Scientist: The target is a phosphate ABC transporter substrate-binding protein from unclassified Gammaproteobacteria, possibly just one domain of it, and the design is an 80-residue minibinder.

Target sequence: MLSMLFMMSVFSVVLAEPDEEDTFYIIVNKNNSIETITIGQLSRVFTKKTKKFDNGVAALPIAQRASRSVTQLFNLRVLKKNAKQLKYYWSRKMFSGSSKPPKALSSDMEVEKFVASLQNAIGYVSQLPTSTQVKVLTVEP

Starting binder: QNEFDDDDEDDEDEEFLAELMNSGAFIKLMRKIYELMRELEAASSGSSDDAEDIEDRIEMLLDLFEDLLEEMERRRAEAQ

Folding the sequences together gives this model.
Amino acid sequence: MLSMLFMMSVFSVVLAEPDEEDTFYIIVNKNNSIETITIGQLSRVFTKKTKKFDNGVAALPIAQRASRSVTQLFNLRVLKKNAKQLKYYWSRKMFSGSSKPPKALSSDMEVEKFVASLQNAIGYVSQLPTSTQVKVLTVEP
Amino acid sequence: QNEFDDDDEDDEDEEFLAELMNSGAFIKLMRKIYELMRELEAASSGSSDDAEDIEDRIEMLLDLFEDLLEEMERRRAEAQ
């Protein structure tokens, strides 16, 4: 009888849903005039290759600690750097005296608080923000 | 410019490490770490946010120091 073979073949499907924890949101102060940002612009700001958004407004990047999974995801997706590459990048900048790594905070909530208090701050978080004093940017490729 | 190829960054990292090995950067690196440890001591009596930032920078430079030591050991082993 072939019915047992049909049932075995049907149950081989594994549910594979994208994990929402594998994402990040870019937040700025609600009073910041930008609404969108490209991956390239994000990379230039967070590596301090620029001190301004493309519209000329000053940009203050706020990171999270390297041990946070959202930080590792951001670094890979936006900066295209793993932890070793980023260590060497910032070491070069610090030895030359040209810049320091962005201030690193310990949680989404601390980033939301910091961004809420500084008009020119930009940060990343692992979940949609709860504060009405920040807004989420549309990220373009 | 390196618009679509991330593999070139590993070569830049190896060149940077080699440049540090050849430039006597161990002394400069140790001096920088010492300066940050002094700043951390001063910050620990004050704001915890500043202390955490300084700790992160110290940790980053200590990791680099370990990489330099490992590379030095690797080169010494290859020379024998």

Where is the site?

Colleague: It covers a helical stretch of the target from K84 to S96, the loop from K100 to S106, and neighbors such as R65. Every structure and change in binding here is computed, not measured. The starting binder has no reliably predicted placement on the target.

Scientist: What does E9F, in the binder's first helix, do?

Colleague: Predicted affinity falls. A large aromatic ring replaces an acid, but neither version docks convincingly, so no contact explains the drop.

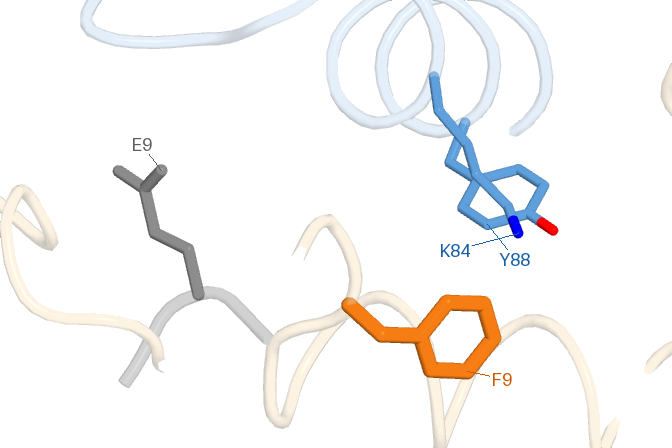
E9F near target K84 and Y88, with the old binder overlaid on the new pose, the old side chain gray, the new one orange and target residues blue. The close-ups each come from a single predicted structure, whose polar contacts are dashed; the text follows the consensus of the predictions, so the two can differ.

Scientist: And D53P, in the third helix?

Colleague: That mutant is predicted to bind worse than the start. Its placement is still uncertain. Proline lacks a backbone NH and tends to disrupt helices, which may be the cost.

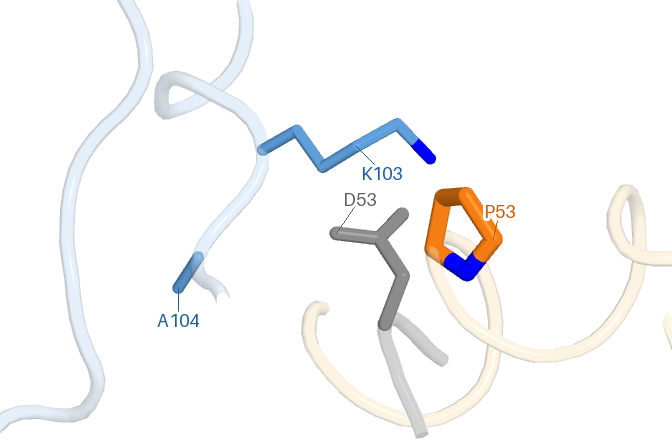
D53P with target K103 and A104.

Scientist: What about E9N?

Colleague: Computed binding is about level with the start. The neutral asparagine only grazes target Q85, and the swap isn't kept.

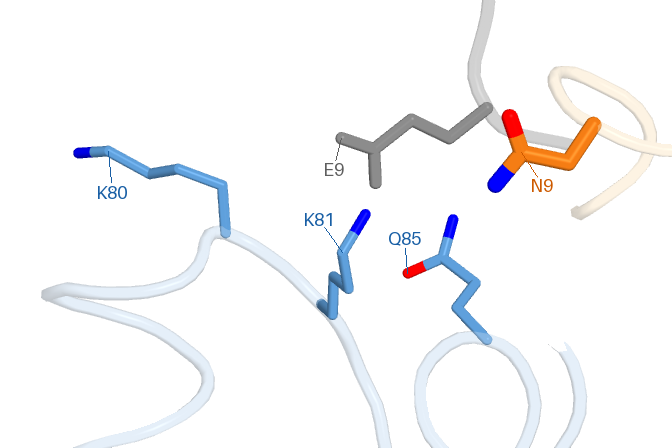
E9N with target K80, K81 and Q85.

Scientist: Suppose we combine D6E in the opening loop, F16V in the first helix and D53H in the third.

Colleague: Computed binding goes down. The mutant has no dependable pose, and with the swaps made together, none can be singled out. The start remains the running best.

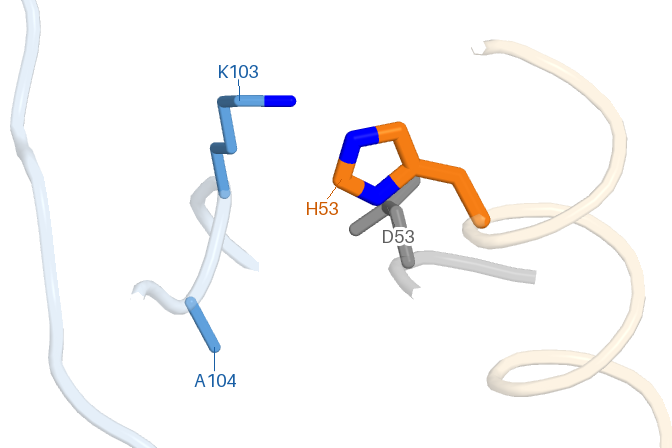
D53H with target K103 and A104.

Scientist: How does D13A, in the first helix, fare?

Colleague: Predicted affinity hardly moves. Alanine's methyl group rests against target Y88, where the aspartate has no reliable placement, but that isn't enough to replace the start.

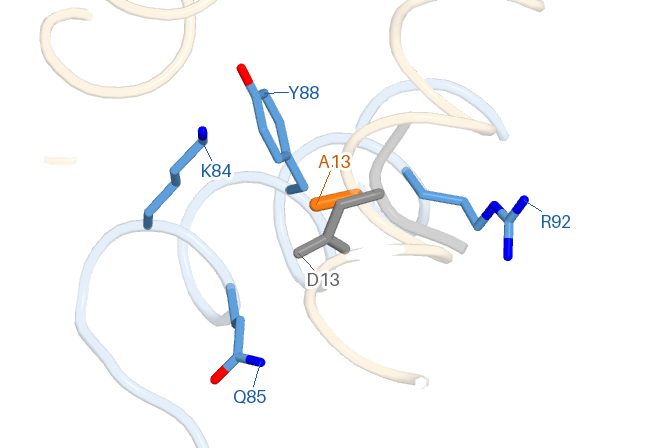
D13A with target K84, Q85, Y88 and R92.

Scientist: What happens with A25N, in the second helix?

Colleague: Predicted affinity rises, and this becomes the running best. The binder now has a defined pose, with N25 against target F95. An amide can lie along an aromatic ring, so the larger side chain may help seat this helix.

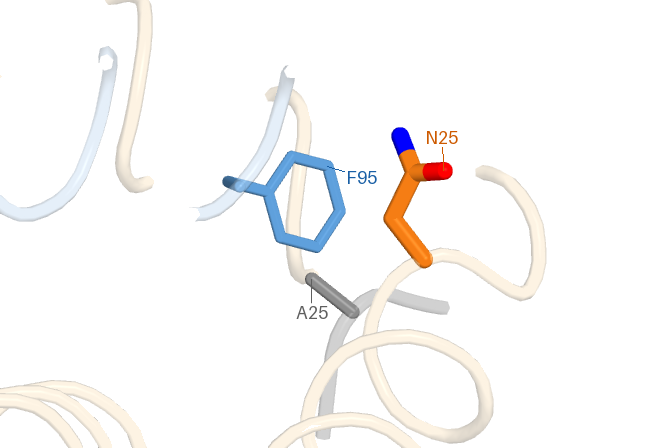
A25N with target F95.

Scientist: With N25 in place, what about F4G in the opening loop?

Colleague: Computed binding stays about the same, so F4 stays. Neither residue keeps a lasting contact with the target. Elsewhere, binder D63 comes to lie against target K87, without evident benefit.

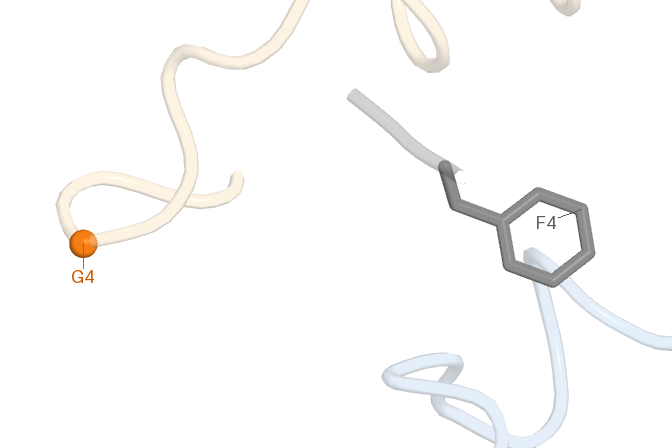
F4G, with the old binder overlaid on the new pose and no target residue near enough to show.

Scientist: And F4M together with L29R in the second helix and L64Y in the third?

Colleague: That mutant is predicted to bind far worse. In the running best, L29 lies against target F95 and L64 against Y88, while F4 has no regular partner. After the swaps, the pose is no longer reliable. Putting charge or extra bulk into those hydrophobic contacts could be responsible, but the effects can't be separated.

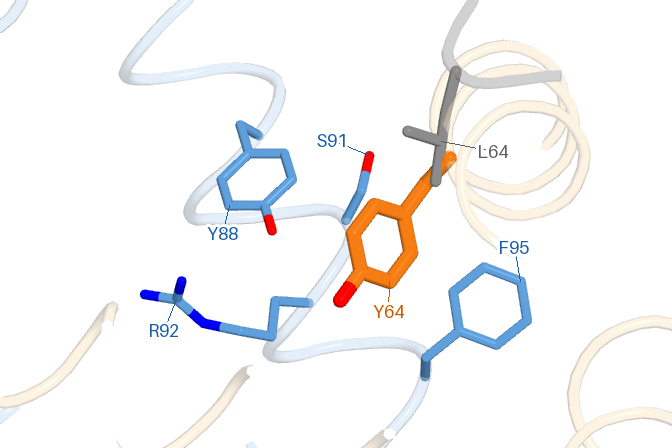
L64Y with target Y88, S91, R92 and F95.

Scientist: What does E52Q do in the third helix?

Colleague: Computed binding goes up sharply, making this the running best. E52 forms a salt bridge with target R65; glutamine gives that up and lies against the arginine instead. Next door, binder D53 gains a hydrogen bond to the backbone of target A104. Removing a charge from this very acidic helix may let it settle better against the loop.

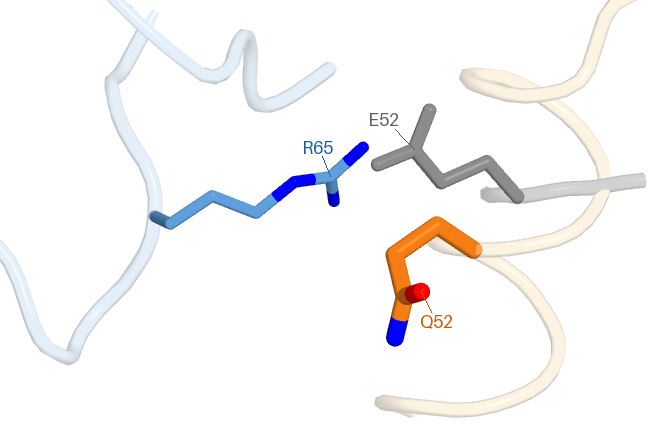
E52Q with target R65.

Scientist: And if that glutamine becomes asparagine, Q52N?

Colleague: Predicted affinity falls, so Q52 stays. Both amides touch target R65, and the contacts alone don't distinguish them. Asparagine is a carbon shorter and less favorable in helices, which suggests this position needs length as well as neutrality.

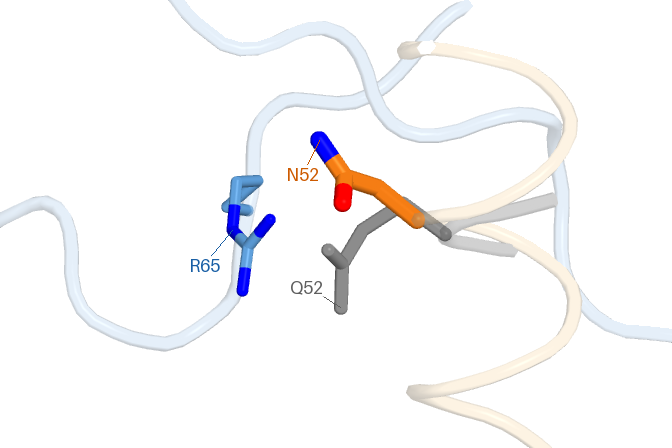
Q52N with target R65.

Scientist: What about F4Y, back in the loop?

Colleague: Predicted binding is essentially unchanged, and the swap isn't carried forward. With or without the hydroxyl, the ring finds no consistent partner on the target.

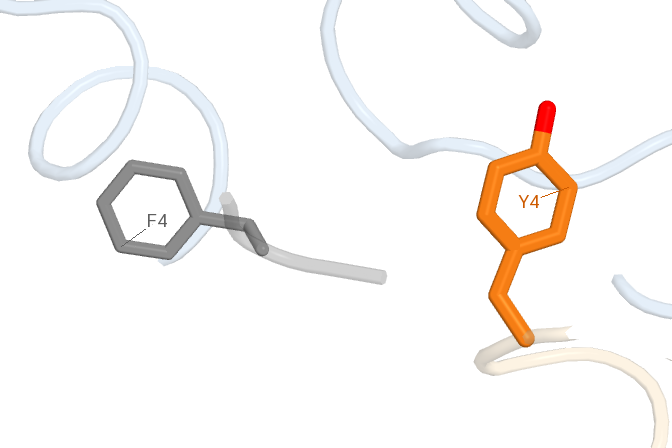
F4Y, with the old binder overlaid on the new pose and no target residue close enough to draw.

Scientist: How does D63E, in the third helix, turn out?

Colleague: It is predicted to destabilize the complex and is dropped. Both acids lie against target K87, so the contacts offer no clear reason. The longer side chain may simply fit less comfortably.

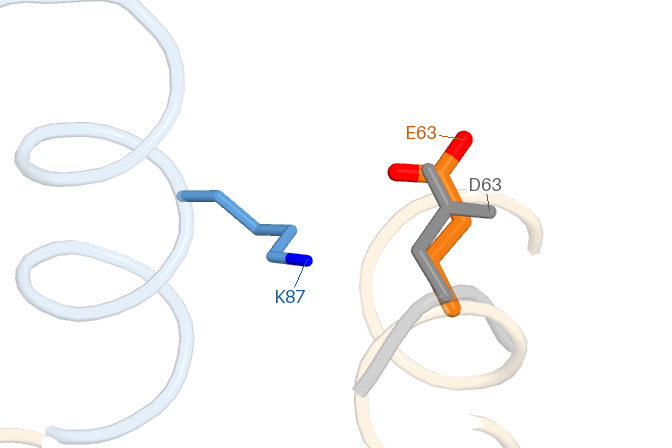
D63E with target K87.

Scientist: What about D13T in the first helix?

Colleague: Computed binding goes down. In the running best, D13 touches target Y88 and forms a salt bridge with R92. Threonine keeps only the Y88 contact, although binder M60 newly meets target P101. This short, branched side chain may offer too little in return for the lost bridge.

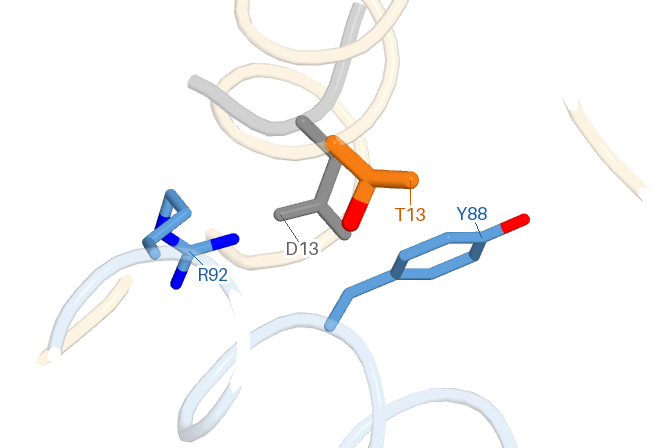
D13T with target Y88 and R92.

Scientist: And D13Y?

Colleague: Predicted affinity holds roughly steady, so D13 remains. Tyrosine leans on target Y88 and R92, without the salt bridge. Binder E9 now pairs with R92 and touches Y89, hydrogen bonding to its backbone. However, binder F16 leaves target S91, N25 leaves F95, and M60 leaves W90. The ring seems to shift the binder, with gains and losses cancelling.

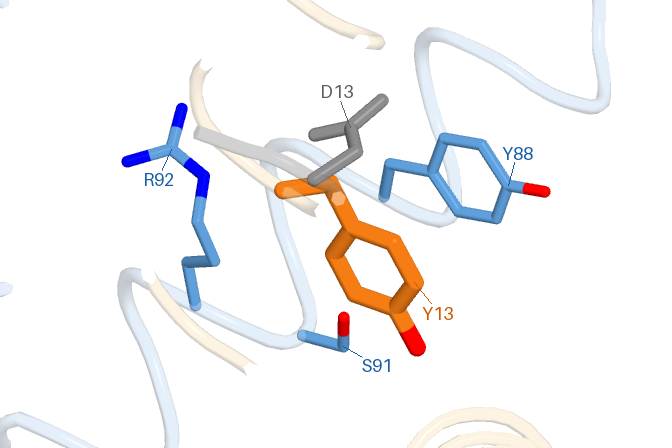
D13Y with target Y88, S91 and R92.

Scientist: What does D13Q give?

Colleague: The mutant is predicted to bind better and becomes the running best. Glutamine keeps the contact with target Y88 but has no salt bridge to R92. That arginine also lets go of binder E12 and pairs with E19, while binder F16 reaches Y88 and E9 reaches Q85. A long, slender, neutral side chain may let the first helix sit more snugly.

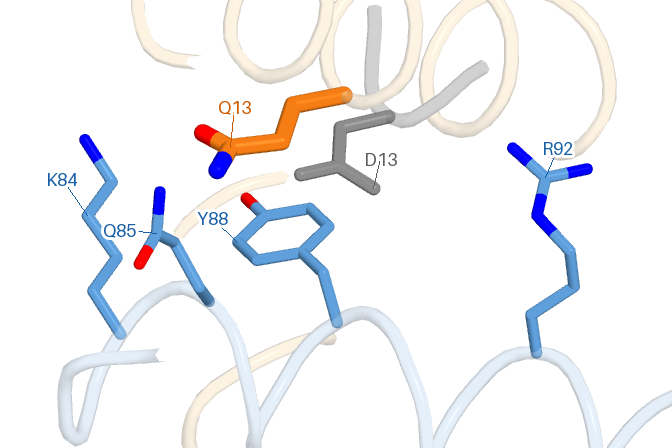
D13Q with target K84, Q85, Y88 and R92.

Scientist: And Q13N from there?

Colleague: Predicted affinity falls steeply, so Q13 is kept. Asparagine still touches target Y88 and even adds a hydrogen bond to R92. Yet binder E19 loses its bridge to R92, and M60 loses contact with target W90. The shorter amide may pull the binder into a poorer position, outweighing the new bond.

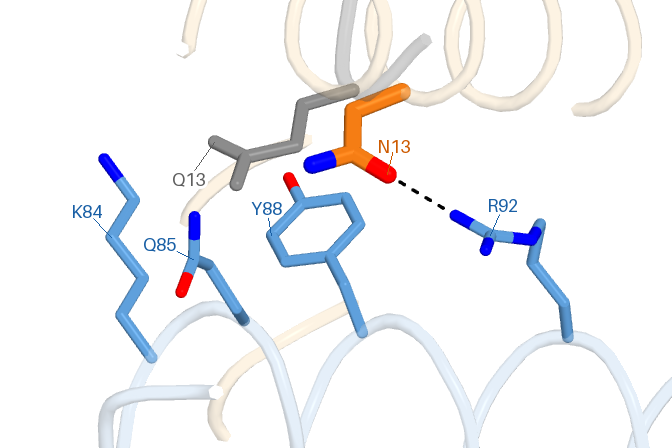
Q13N with target K84, Q85, Y88 and R92.

Scientist: What about K28L, in the second helix?

Colleague: Computed binding drops heavily, and K28 stays. Lysine both lies against target F95 and donates a hydrogen bond to its backbone. Leucine can only do the first, and binder D63 also loses its close contact with target K87. The lysine's tip probably anchors the helix at an exposed carbonyl.

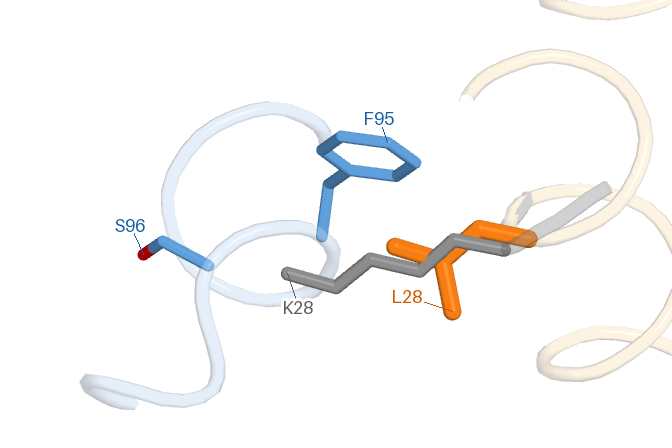
K28L with target F95 and S96.

Scientist: And D5Y in the opening loop, with D53N and D63S in the third helix?

Colleague: Together they are predicted to stabilize the complex, and they are all kept. D5 has no lasting contact, and Y5 just brushes target K80. N53 gives up the aspartate's salt bridge to target K103, but keeps the hydrogen bond to the A104 backbone and nestles against that residue. S63 hydrogen bonds to target K87, replacing the aspartate's salt bridge and packing. Binder K32 loses touch with target M94. Shedding excess negative charge may help, though no single swap can take the credit.

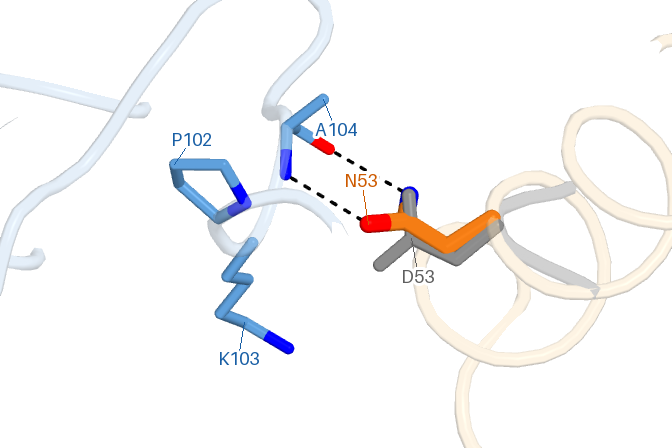
D53N with target P102, K103 and A104.

Scientist: Which design is best overall?

Colleague: That last mutant, carrying D5Y, D13Q, A25N, E52Q, D53N and D63S. It is predicted to bind far better than the start, with a confidently modelled interface.

Final binder: QNEFYDDDEDDEQEEFLAELMNSGNFIKLMRKIYELMRELEAASSGSSDDAQNIEDRIEMLLSLFEDLLEEMERRRAEAQ

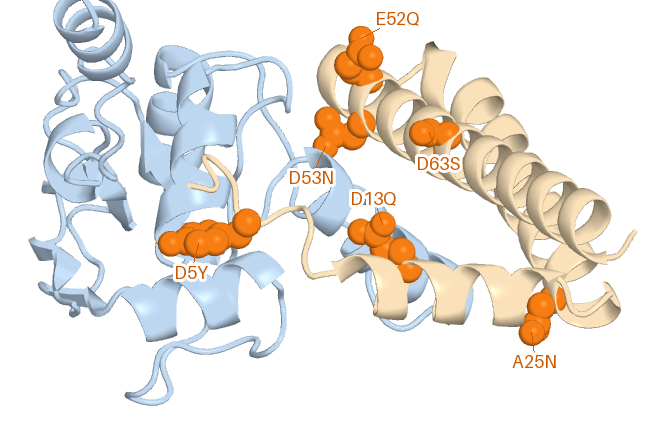
The whole final complex, with the target pale blue, the binder pale orange and side chains that differ from the start as orange spheres.

Scientist: So what does this target want from a binder?

Colleague: The predictions favor a largely hydrophobic center with polar edges. Binder F16, L17 and L64 cover target Y88, while F16, L20, N25 and L29 surround F95. Binder M60 and L61 meet target M94, with M60 also against W90. Most of these residues aren't varied alone, so their importance is inferred from the pose.

At the edges, the predictions favor lysine at binder position 28, bonding to the target's F95 backbone, and glutamine at 13 and 52, beside target K84 and Y88 and beside R65, respectively. N53 and S63 supply neutral hydrogen bonds to target A104 and K87, though they are supported only as part of a combined change. Acids still have a place: binder D50, D56 and D67 pair with target K103, R65 and K87.

The predictions argue against shortening either glutamine, threonine at 13, leucine at 28, glutamate at 63, and probably charge or extra bulk at 29 and 64. Phenylalanine at 9 and proline at 53 also fare poorly in the starting design, while position 4 seems to matter little. Even on this positively charged site, the predictions can favor a neutral side chain of suitable length over a salt bridge.